Mutating a minibinder against a Pseudomonas aeruginosa phage tail assembly protein

The target, the phage protein or possibly one domain of it, has this sequence: MTWTPKPLPLHWPIQLPDGSTLDTLHPRAFTVEEHRAALARAGADEDARFEELAVLATGLTLETIEELKRPDYVSLSAWLAEYVNQPAYFFTGQKPENPDDVPLLVPIRSFGQVIDRIRLQVPTMKATKVMMAEKDPAKAAEFISSHCTGIPPADIVKLSLPDWHQLQGRLGDFLNKPADYFRNATSK

The starting binder, 87 residues long, has this sequence: MTVEEAADELTEHLIYYAENIVNLGYELDDAVKLVNEALGRHSKDKDTQLEVLDMAKEKIAERREEIGDEVAEAANDIIAGAMRRLQ

This is the structural model for those sequences.
């Protein structure tokens, strides 16, 4: 199952410098790694961060994005907020039947193989201590994600944001919920 | 993906896992399992997997001064473990 972002029709089309008309945005499902790089380029300013993500998602120049009529810009903003914050099941409309064996919204590659689903291992406390000893939250998240999925850190950051958030949500269950929370997982 | 490309990528992962073993107490057997999983994605042929591991071992040796003796030794322990699992 492969998801792509819905096209965003502009209510007020705009003219591009080459004389053509832009009437629809085609957002791209950018990765965790690309998201982090965009935020690093923007720094701390919230407006600059949003602009970097808009450029990343649309492939348009900032100049062109600034030509959008305000309500169409707000629509792009709403899509970006949703894309970067919501888990994959928000976009498919169904929580996975088995949260520990899930299809990816957007497949990735690892060592030349296309990966279109993730199977999770529950971490031991010893592995969890390694994550806890890592001072950088991004690196800690990469470590435990890699440990639990079997996908190397450099490849796991290639996940789309929704797939990443769904993964982080389930890892949070492993790290914070008592064993009784998982009672039903043994029946399948 | 060529054997050399796979070995380059595996070398970076070996260094990452080895640093976690040395500095953070990550278990060798966990790192070995992850390396064997990555090798299996590259190729199902055991001889090819062993060739990737041999080349990675050479690349670790070349970078020993950069990464330090403890990290290089941990990376070699991972490689040795991965080779044992293939036999």
């Amino acid at each position: 199952m492969t998801w792509t972002p819905k096209p965003l029709p502009l209510h007020w089309p705009i003219q591009l410098p080459d004389g053509s008309t832009l009437d629809t945005l085609h957002p791209r499902a950018f990765t965790v790694e690309e998201h982090r790089a965009a935020l690093a380029r923007a720094g701390a300013d919230e407006d600059a961060r949003f602009e970097e993500l808009a450029v990343l998602a649309t492939g348009l120049t900032l100049e062109t994005i600034e030509e959008l009529k305000r309500p169409d810009y707000v629509s792009l903003s709403a899509w970006l907020a949703e894309y970067v914050n919501q888990p994959a099941y928000f976009f498919t409309g169904q929580k996975p039947e088995n949260p520990d064996d899930v299809p990816l919204l957007v497949p990735i590659r690892s060592f030349g193989q296309v990966i279109d689903r993730i199977r999770l291992q529950v971490p031991t406390m010893k592995a969890t201590k390694v994550m806890m000893a890592e001072k950088d939250p991004a690196k800690a998240a990469e470590f435990i994600s890699s440990h639990c999925t079997g996908i190397p850190p450099a490849d796991i950051v290639k996940l789309s944001l929704p797939d990443w958030h769904q993964l982080q949500g389930r890892l949070g269950d492993f790290l914070n919920k008592p064993a009784d929370y998982f009672r039903n997982a043994t029946s399948k | 993906m060529t054997v050399e490309e796979a070995a380059d990528e595996l070398t970076e992962h070996l260094i990452y896992y080895a640093e976690n073993i040395v500095n953070l107490g990550y278990e060798l057997d966990d790192a070995v399992k992850l390396v064997n999983e990555a090798l299996g994605r590259h190729s199902k042929d055991k001889d090819t997997q062993l060739e990737v591991l041999d080349m990675a071992k050479e690349k670790i040796a070349e970078r020993r001064e950069e990464i330090g003796d403890e990290v290089a030794e941990a990376a070699n322990d991972i490689i040795a473990g991965a080779m044992r699992r293939l036999q």

The site on the target combines loop residues (Phe111, Gly150, Pro152), strand residues (Ser110, Gln113, Ile115) and helical residues (Lys126, Val130, Phe143, His147, Pro153). The binder faces it with its first two helices and the loop between them. All structures and binding effects here are computed; none is measured. Each design mutates the parent, meaning the best binder so far, and is compared with it.

1. Would I regret ordering alanine 38 to valine? Ala38, in the binder's second helix, rests against the target's Phe111. Not really; predicted binding is about the same, and the parent stays. Valine adds contact with target Pro152, but binder Arg41 loses target Ser110, so gain and loss may cancel.

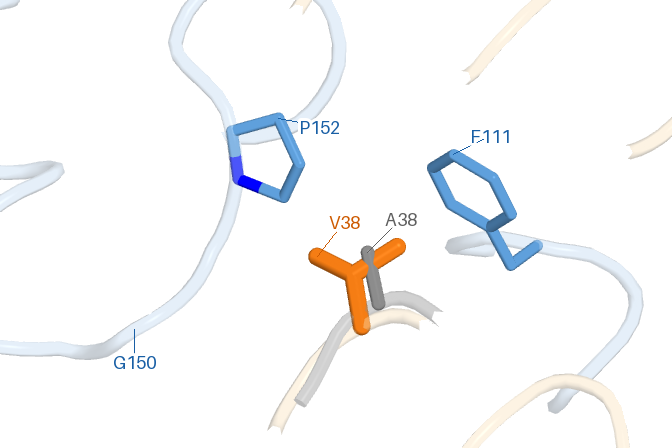
Alanine 38 to valine beside Phe111, Gly150 and Pro152, with the old side chain gray, the new one orange and target residues blue. Dashes in these pictures mark polar contacts in a single prediction; the text goes by what most predictions agree on, which may be fewer bonds.

2. How does glutamate 37 to lysine compare with the parent? Glu37, in the second helix, only grazes target Gly150. The design is predicted to bind more tightly and becomes the parent. Lysine settles against Gly150. Its long chain may cover this spot better, and its positive charge may suit the backbone oxygens nearby.

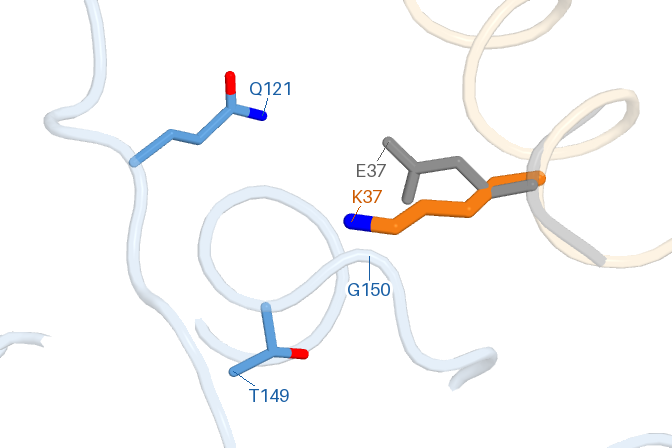
Glutamate 37 to lysine, with target Gln121, Thr149 and Gly150.

3. Is the binder worse after aspartate 30 to asparagine? Asp30, early in the second helix, lies against target His147. Yes, predicted binding is far worse, and the mutation is dropped. Asparagine still meets His147, so contacts do not explain the loss. The two side chains have similar shapes, which suggests that the negative charge matters.

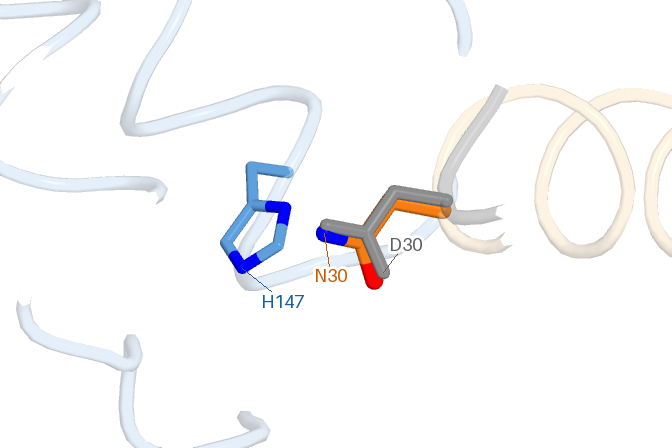
Aspartate 30 to asparagine, with target His147.

4. Would I regret combining glutamate 9 to phenylalanine, tyrosine 26 to methionine and leucine 34 to alanine? Glu9, in the first helix, touches target Phe111 and sits near the like-charged Asp155. Tyr26, in the loop, contacts target Val130 and Phe143 and hydrogen-bonds to His147. Leu34, in the second helix, covers target Gly150. Probably; predicted binding gets much worse, so the parent stays. The binder cannot be placed reliably on the target. Losing the tyrosine's ring and hydroxyl is a plausible cause, but the three effects cannot be separated.

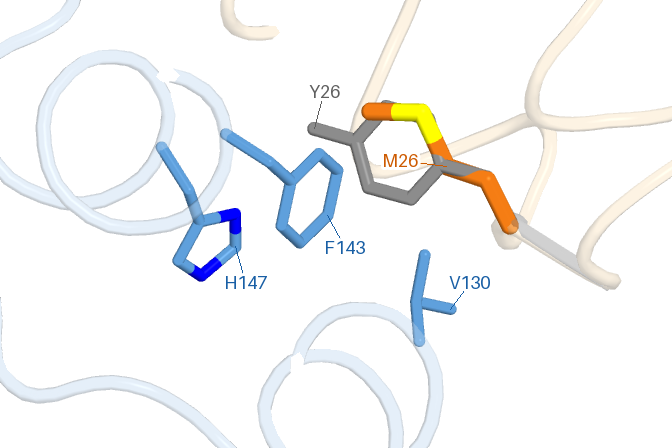
Tyrosine 26 to methionine, with target Val130, Phe143 and His147.

5. How does the binder fare with alanine 6 to glycine? Ala6, in the first helix, sits against target Phe111. It is predicted to bind more weakly than the parent, which is kept. Glycine hardly reaches the ring. Removing the methyl group probably costs nonpolar contact and may also loosen the helix.

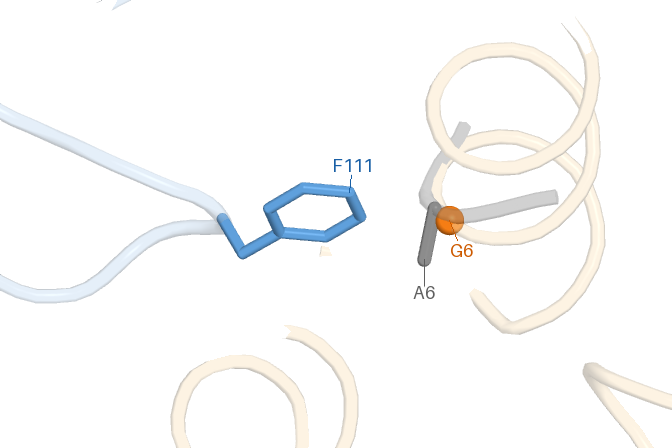
Alanine 6 to glycine, with target Phe111.

6. Does histidine 13 to tyrosine make a worse binder? His13, in the first helix, contacts target Phe111 and Pro152. No, it is predicted to bind better, and this design becomes the parent. Tyrosine keeps both contacts and adds a hydrogen bond to target Asp155. That bond may help, as may a more hydrophobic side chain against the proline.

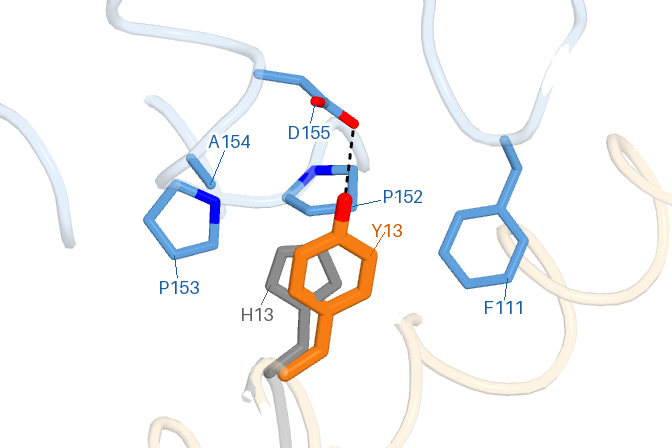
Histidine 13 to tyrosine, with target Phe111, Pro152, Pro153, Ala154 and Asp155.

7. Is arginine 41 to glutamate an order I'd regret? Arg41, in the second helix, lies across target Ser110, Gln113 and Ile115 and hydrogen-bonds to the backbone of Gly150. Probably; predicted binding falls sharply, and the parent stays. Glutamate merely brushes target Phe111 and Gln113. It is shorter and cannot donate a hydrogen bond to a backbone oxygen, which likely explains the fall.

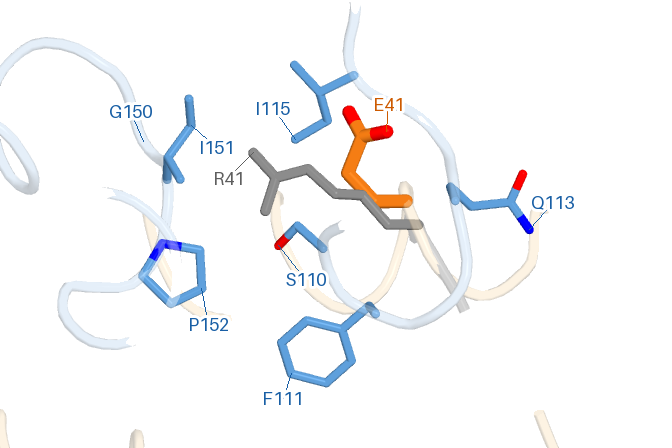
Arginine 41 to glutamate, with target Ser110, Phe111, Gln113, Ile115 and Gly150 among the neighbors.

8. How does arginine 64 to lysine compare? Arg64, in the third helix, has no lasting contact with the target. The design is expected to bind much as the parent does and is not carried forward. Lysine makes no lasting contact either, and keeping the charge away from the interface presumably changes little.

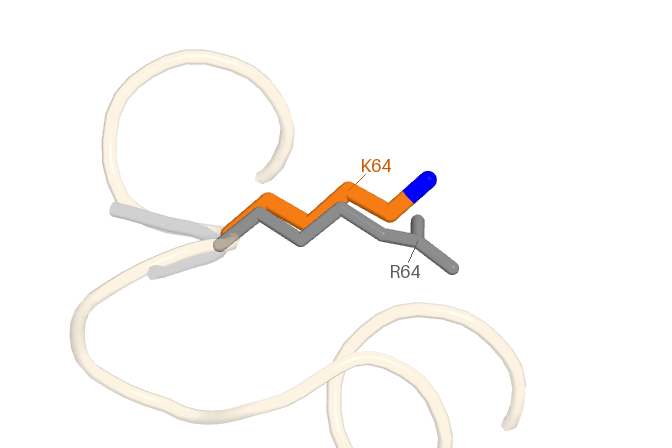
Arginine 64 to lysine, with no target residue close enough to be drawn.

9. Is the binder worse after glutamate 9 to aspartate? Glu9 touches target Phe111 from the first helix. No, predicted binding is about the same, and the parent is unchanged. Aspartate keeps the contact and the charge, so the extra length of glutamate seems unnecessary.

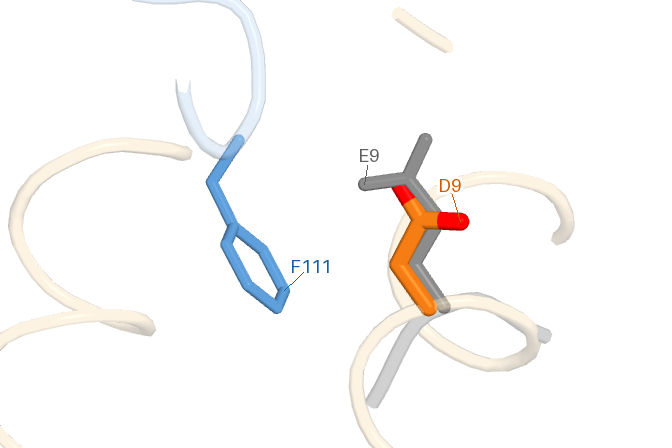
Glutamate 9 to aspartate, with target Phe111.

10. Would I regret arginine 41 to aspartate? Arg41 spans the target's strand residues and bonds to the Gly150 backbone. Probably; predicted binding is far worse, and arginine stays. Like glutamate, aspartate only skims target Phe111 and Gln113 and loses the hydrogen bond. Either the acidic charge or the missing arginine contacts could be responsible.

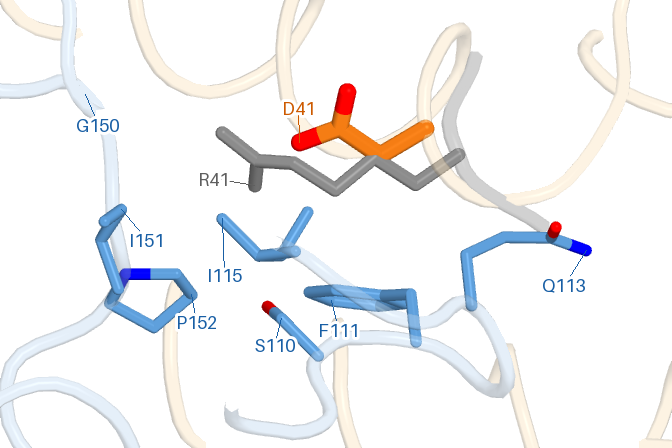
Arginine 41 to aspartate, with target Ser110, Phe111, Gln113, Ile115 and Gly150 among the neighbors.

11. How does the binder fare with tyrosine 16 to glutamine, aspartate 30 to serine and histidine 42 to phenylalanine together? Tyr16, in the first helix, rests on target Pro153, while Asp30 and His42, in the second, meet target His147 and Phe111 respectively. It is predicted to bind far more weakly than the parent and is set aside. Gln16 just brushes target Pro153 and Ala154, and Ser30 scarcely reaches His147. Phe42 keeps the Phe111 contact, and binder Leu24 gains target Glu134. Design 3 makes the loss of Asp30 a suspect, but no single mutation can be blamed.

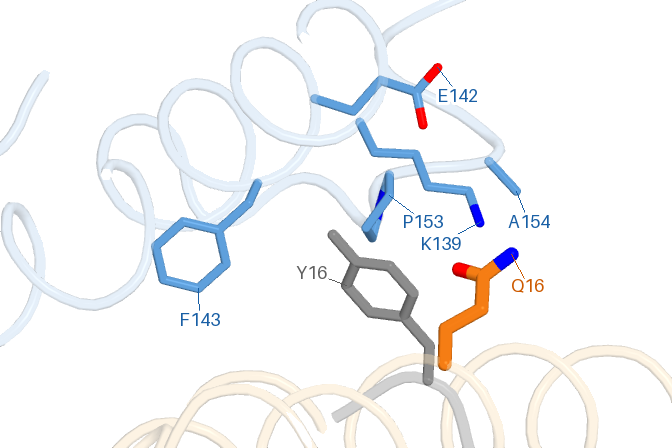
Tyrosine 16 to glutamine, with target Lys139, Glu142, Phe143, Pro153 and Ala154.

12. Does leucine 10 to phenylalanine make a worse binder? Leu10, in the first helix, packs against target Phe111. Yes, it is predicted to bind worse, so leucine stays. The new ring still meets Phe111, and binder His42 gains a hydrogen bond to that residue's backbone. However, binder Lys37 loses target Gly150, and Arg41 loses target Ser110 and Gln113. The extra bulk may shift how the second helix sits.

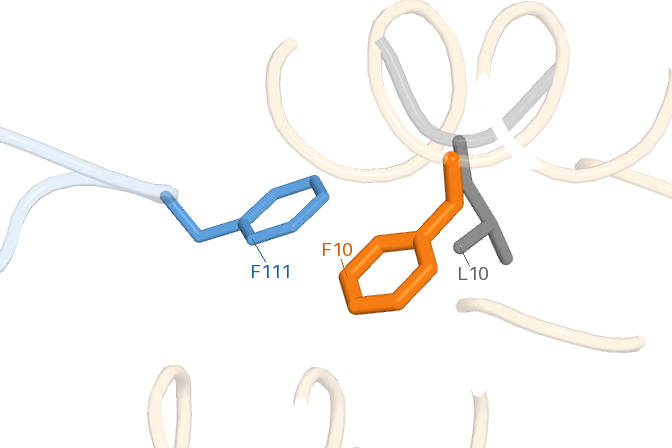
Leucine 10 to phenylalanine, with target Phe111.

13. Would I regret ordering leucine 24 to glutamine? Leu24, at the end of the first helix, contacts target Val130 and Ala133. Not really; predicted binding is about level, and the parent stays. Glutamine keeps Val130 but loses Ala133, while binder Tyr16 picks up target Phe143. This position may be exposed enough to accept a polar side chain.

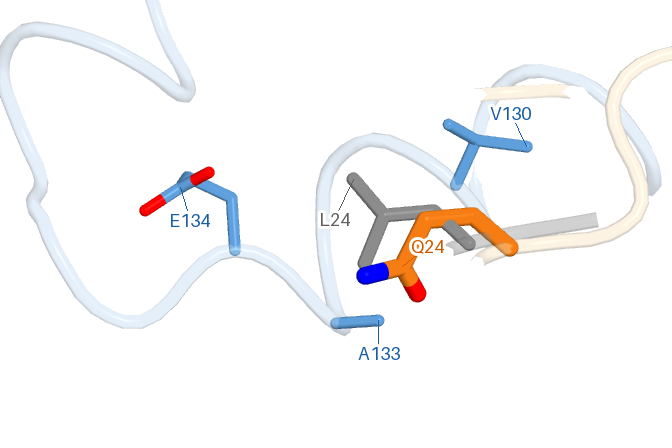
Leucine 24 to glutamine, with target Val130, Ala133 and Glu134.

14. How does glutamate 27 to glutamine compare with the parent? Glu27, in the loop, lies against target Lys126 and forms a salt bridge with it. Predicted binding is much the same, and the mutation is not kept. Glutamine holds the contact without the salt bridge. The charge pair apparently adds little, as is common where water competes for both partners.

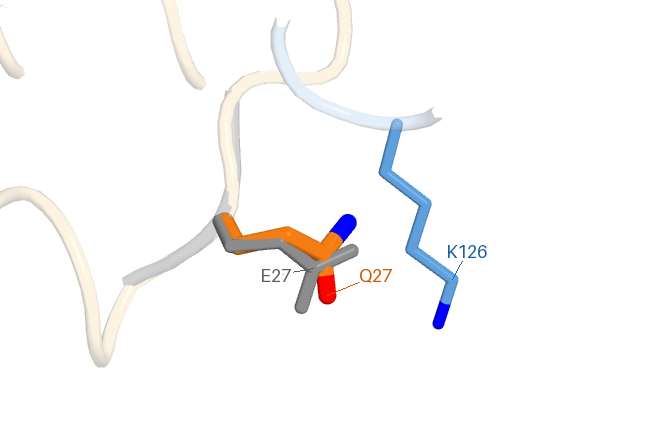
Glutamate 27 to glutamine, with target Lys126.

15. Is the binder worse after asparagine 20 to serine? Asn20, in the first helix, makes only glancing contact with target Phe143. Yes, predicted binding is worse, and the parent stays. Serine's contact is also glancing, so the contacts offer no clear explanation.

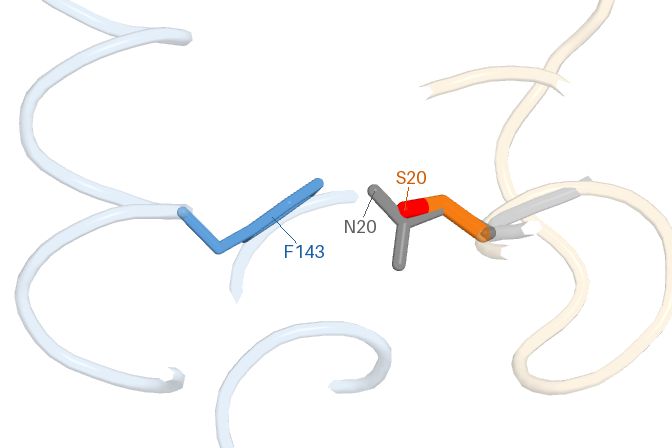
Asparagine 20 to serine, with target Phe143.

16. Is arginine 41 to isoleucine a mutation I'd regret? Arg41 contacts target Ser110, Gln113 and Ile115 and donates its hydrogen bond to Gly150. Probably; predicted binding drops steeply, and arginine is retained. Isoleucine packs against target Ser110, Phe111 and Gln113 but loses Ile115 and the bond. Since an uncharged replacement also does badly, the position seems to need arginine's reach and positively charged, hydrogen-bonding tip.

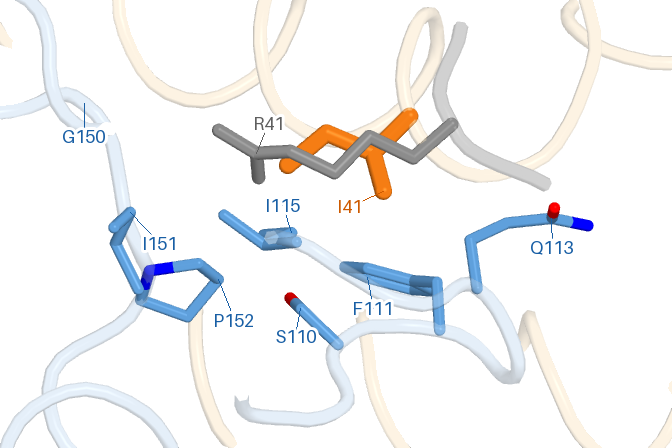
Arginine 41 to isoleucine, with target Ser110, Phe111, Gln113, Ile115 and Gly150 among the neighbors.

17. How does the binder fare with tyrosine 26 to arginine? From the loop, Tyr26 contacts target Val130 and Phe143 and hydrogen-bonds to His147. It is predicted to bind far more weakly, and the parent stays. As in design 4, which puts methionine here, no reliable bound arrangement emerges. The patch probably prefers a rigid ring with a hydroxyl to a flexible chain.

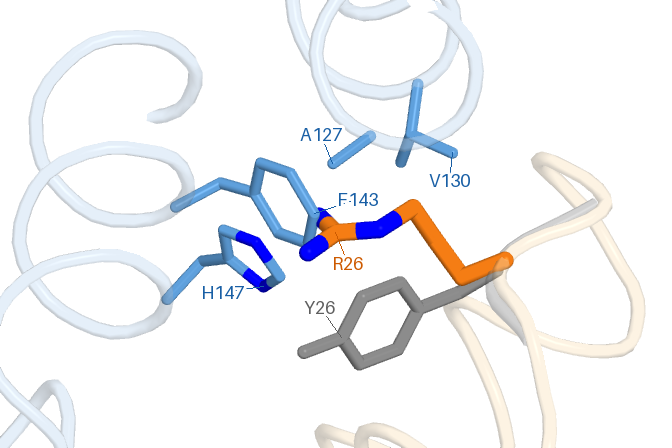
Tyrosine 26 to arginine, laid onto the parent's pose, with target Ala127, Val130, Phe143 and His147.

18. Is the binder worse after tyrosine 13 to leucine, tyrosine 16 to phenylalanine and tyrosine 17 to valine? All three sit in the first helix. Tyr13 contacts target Phe111 and Pro152 and hydrogen-bonds to Asp155. Tyr16 and Tyr17 rest on target Pro153, and Tyr17 also hydrogen-bonds to Ser146. No, it is predicted to bind better and becomes the parent. Leu13 keeps only Pro152, Phe16 contacts both Pro153 and target Phe143, and Val17 has no lasting target contact. Binder Leu24 gains target Glu134. Both hydrogen bonds are dispensable in this combination, and a better nonpolar fit may be the reason, though no one mutation can be credited.

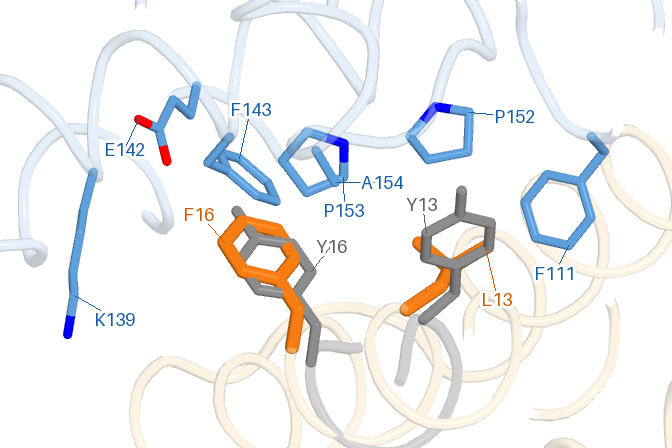
Tyrosine 13 to leucine and tyrosine 16 to phenylalanine, with target Phe111, Phe143, Pro152 and Pro153 among the neighbors.

Design 18 is the best overall, with a confidently modelled interface and far better predicted binding than the start. It carries glutamate 37 to lysine, histidine 13 to leucine (by way of tyrosine), tyrosine 16 to phenylalanine and tyrosine 17 to valine.

Its sequence is: MTVEEAADELTELLIFVAENIVNLGYELDDAVKLVNKALGRHSKDKDTQLEVLDMAKEKIAERREEIGDEVAEAANDIIAGAMRRLQ

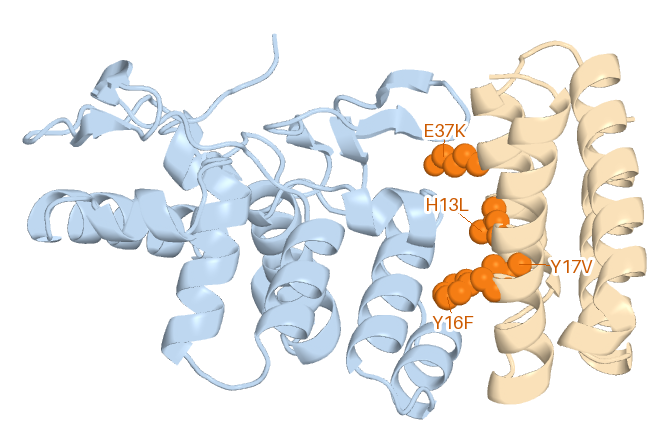
The final complex, with the target pale blue, the binder pale orange and side chains that differ from the start as orange spheres.

For this target, the predictions most strongly favor keeping three binder residues. Arg41 reaches across the target's strand residues to the Gly150 backbone, Tyr26 joins target Val130 and Phe143 to a hydrogen bond with His147, and Asp30 places an acid beside that histidine. Around target Phe111 they favor modest nonpolar side chains, Ala6 and Leu10. Near target Gly150 they prefer lysine to glutamate at binder position 37. Over the target's Pro152, Pro153 and Phe143 they favor Leu13 and Phe16, tested only together with Val17.

Binder positions 9, 24, 27, 38 and 64 tolerate the single substitutions tried, with no predicted gain. The predictions argue against an acid or isoleucine at 41, arginine at 26, asparagine at 30, glycine at 6, phenylalanine at 10 and serine at 20.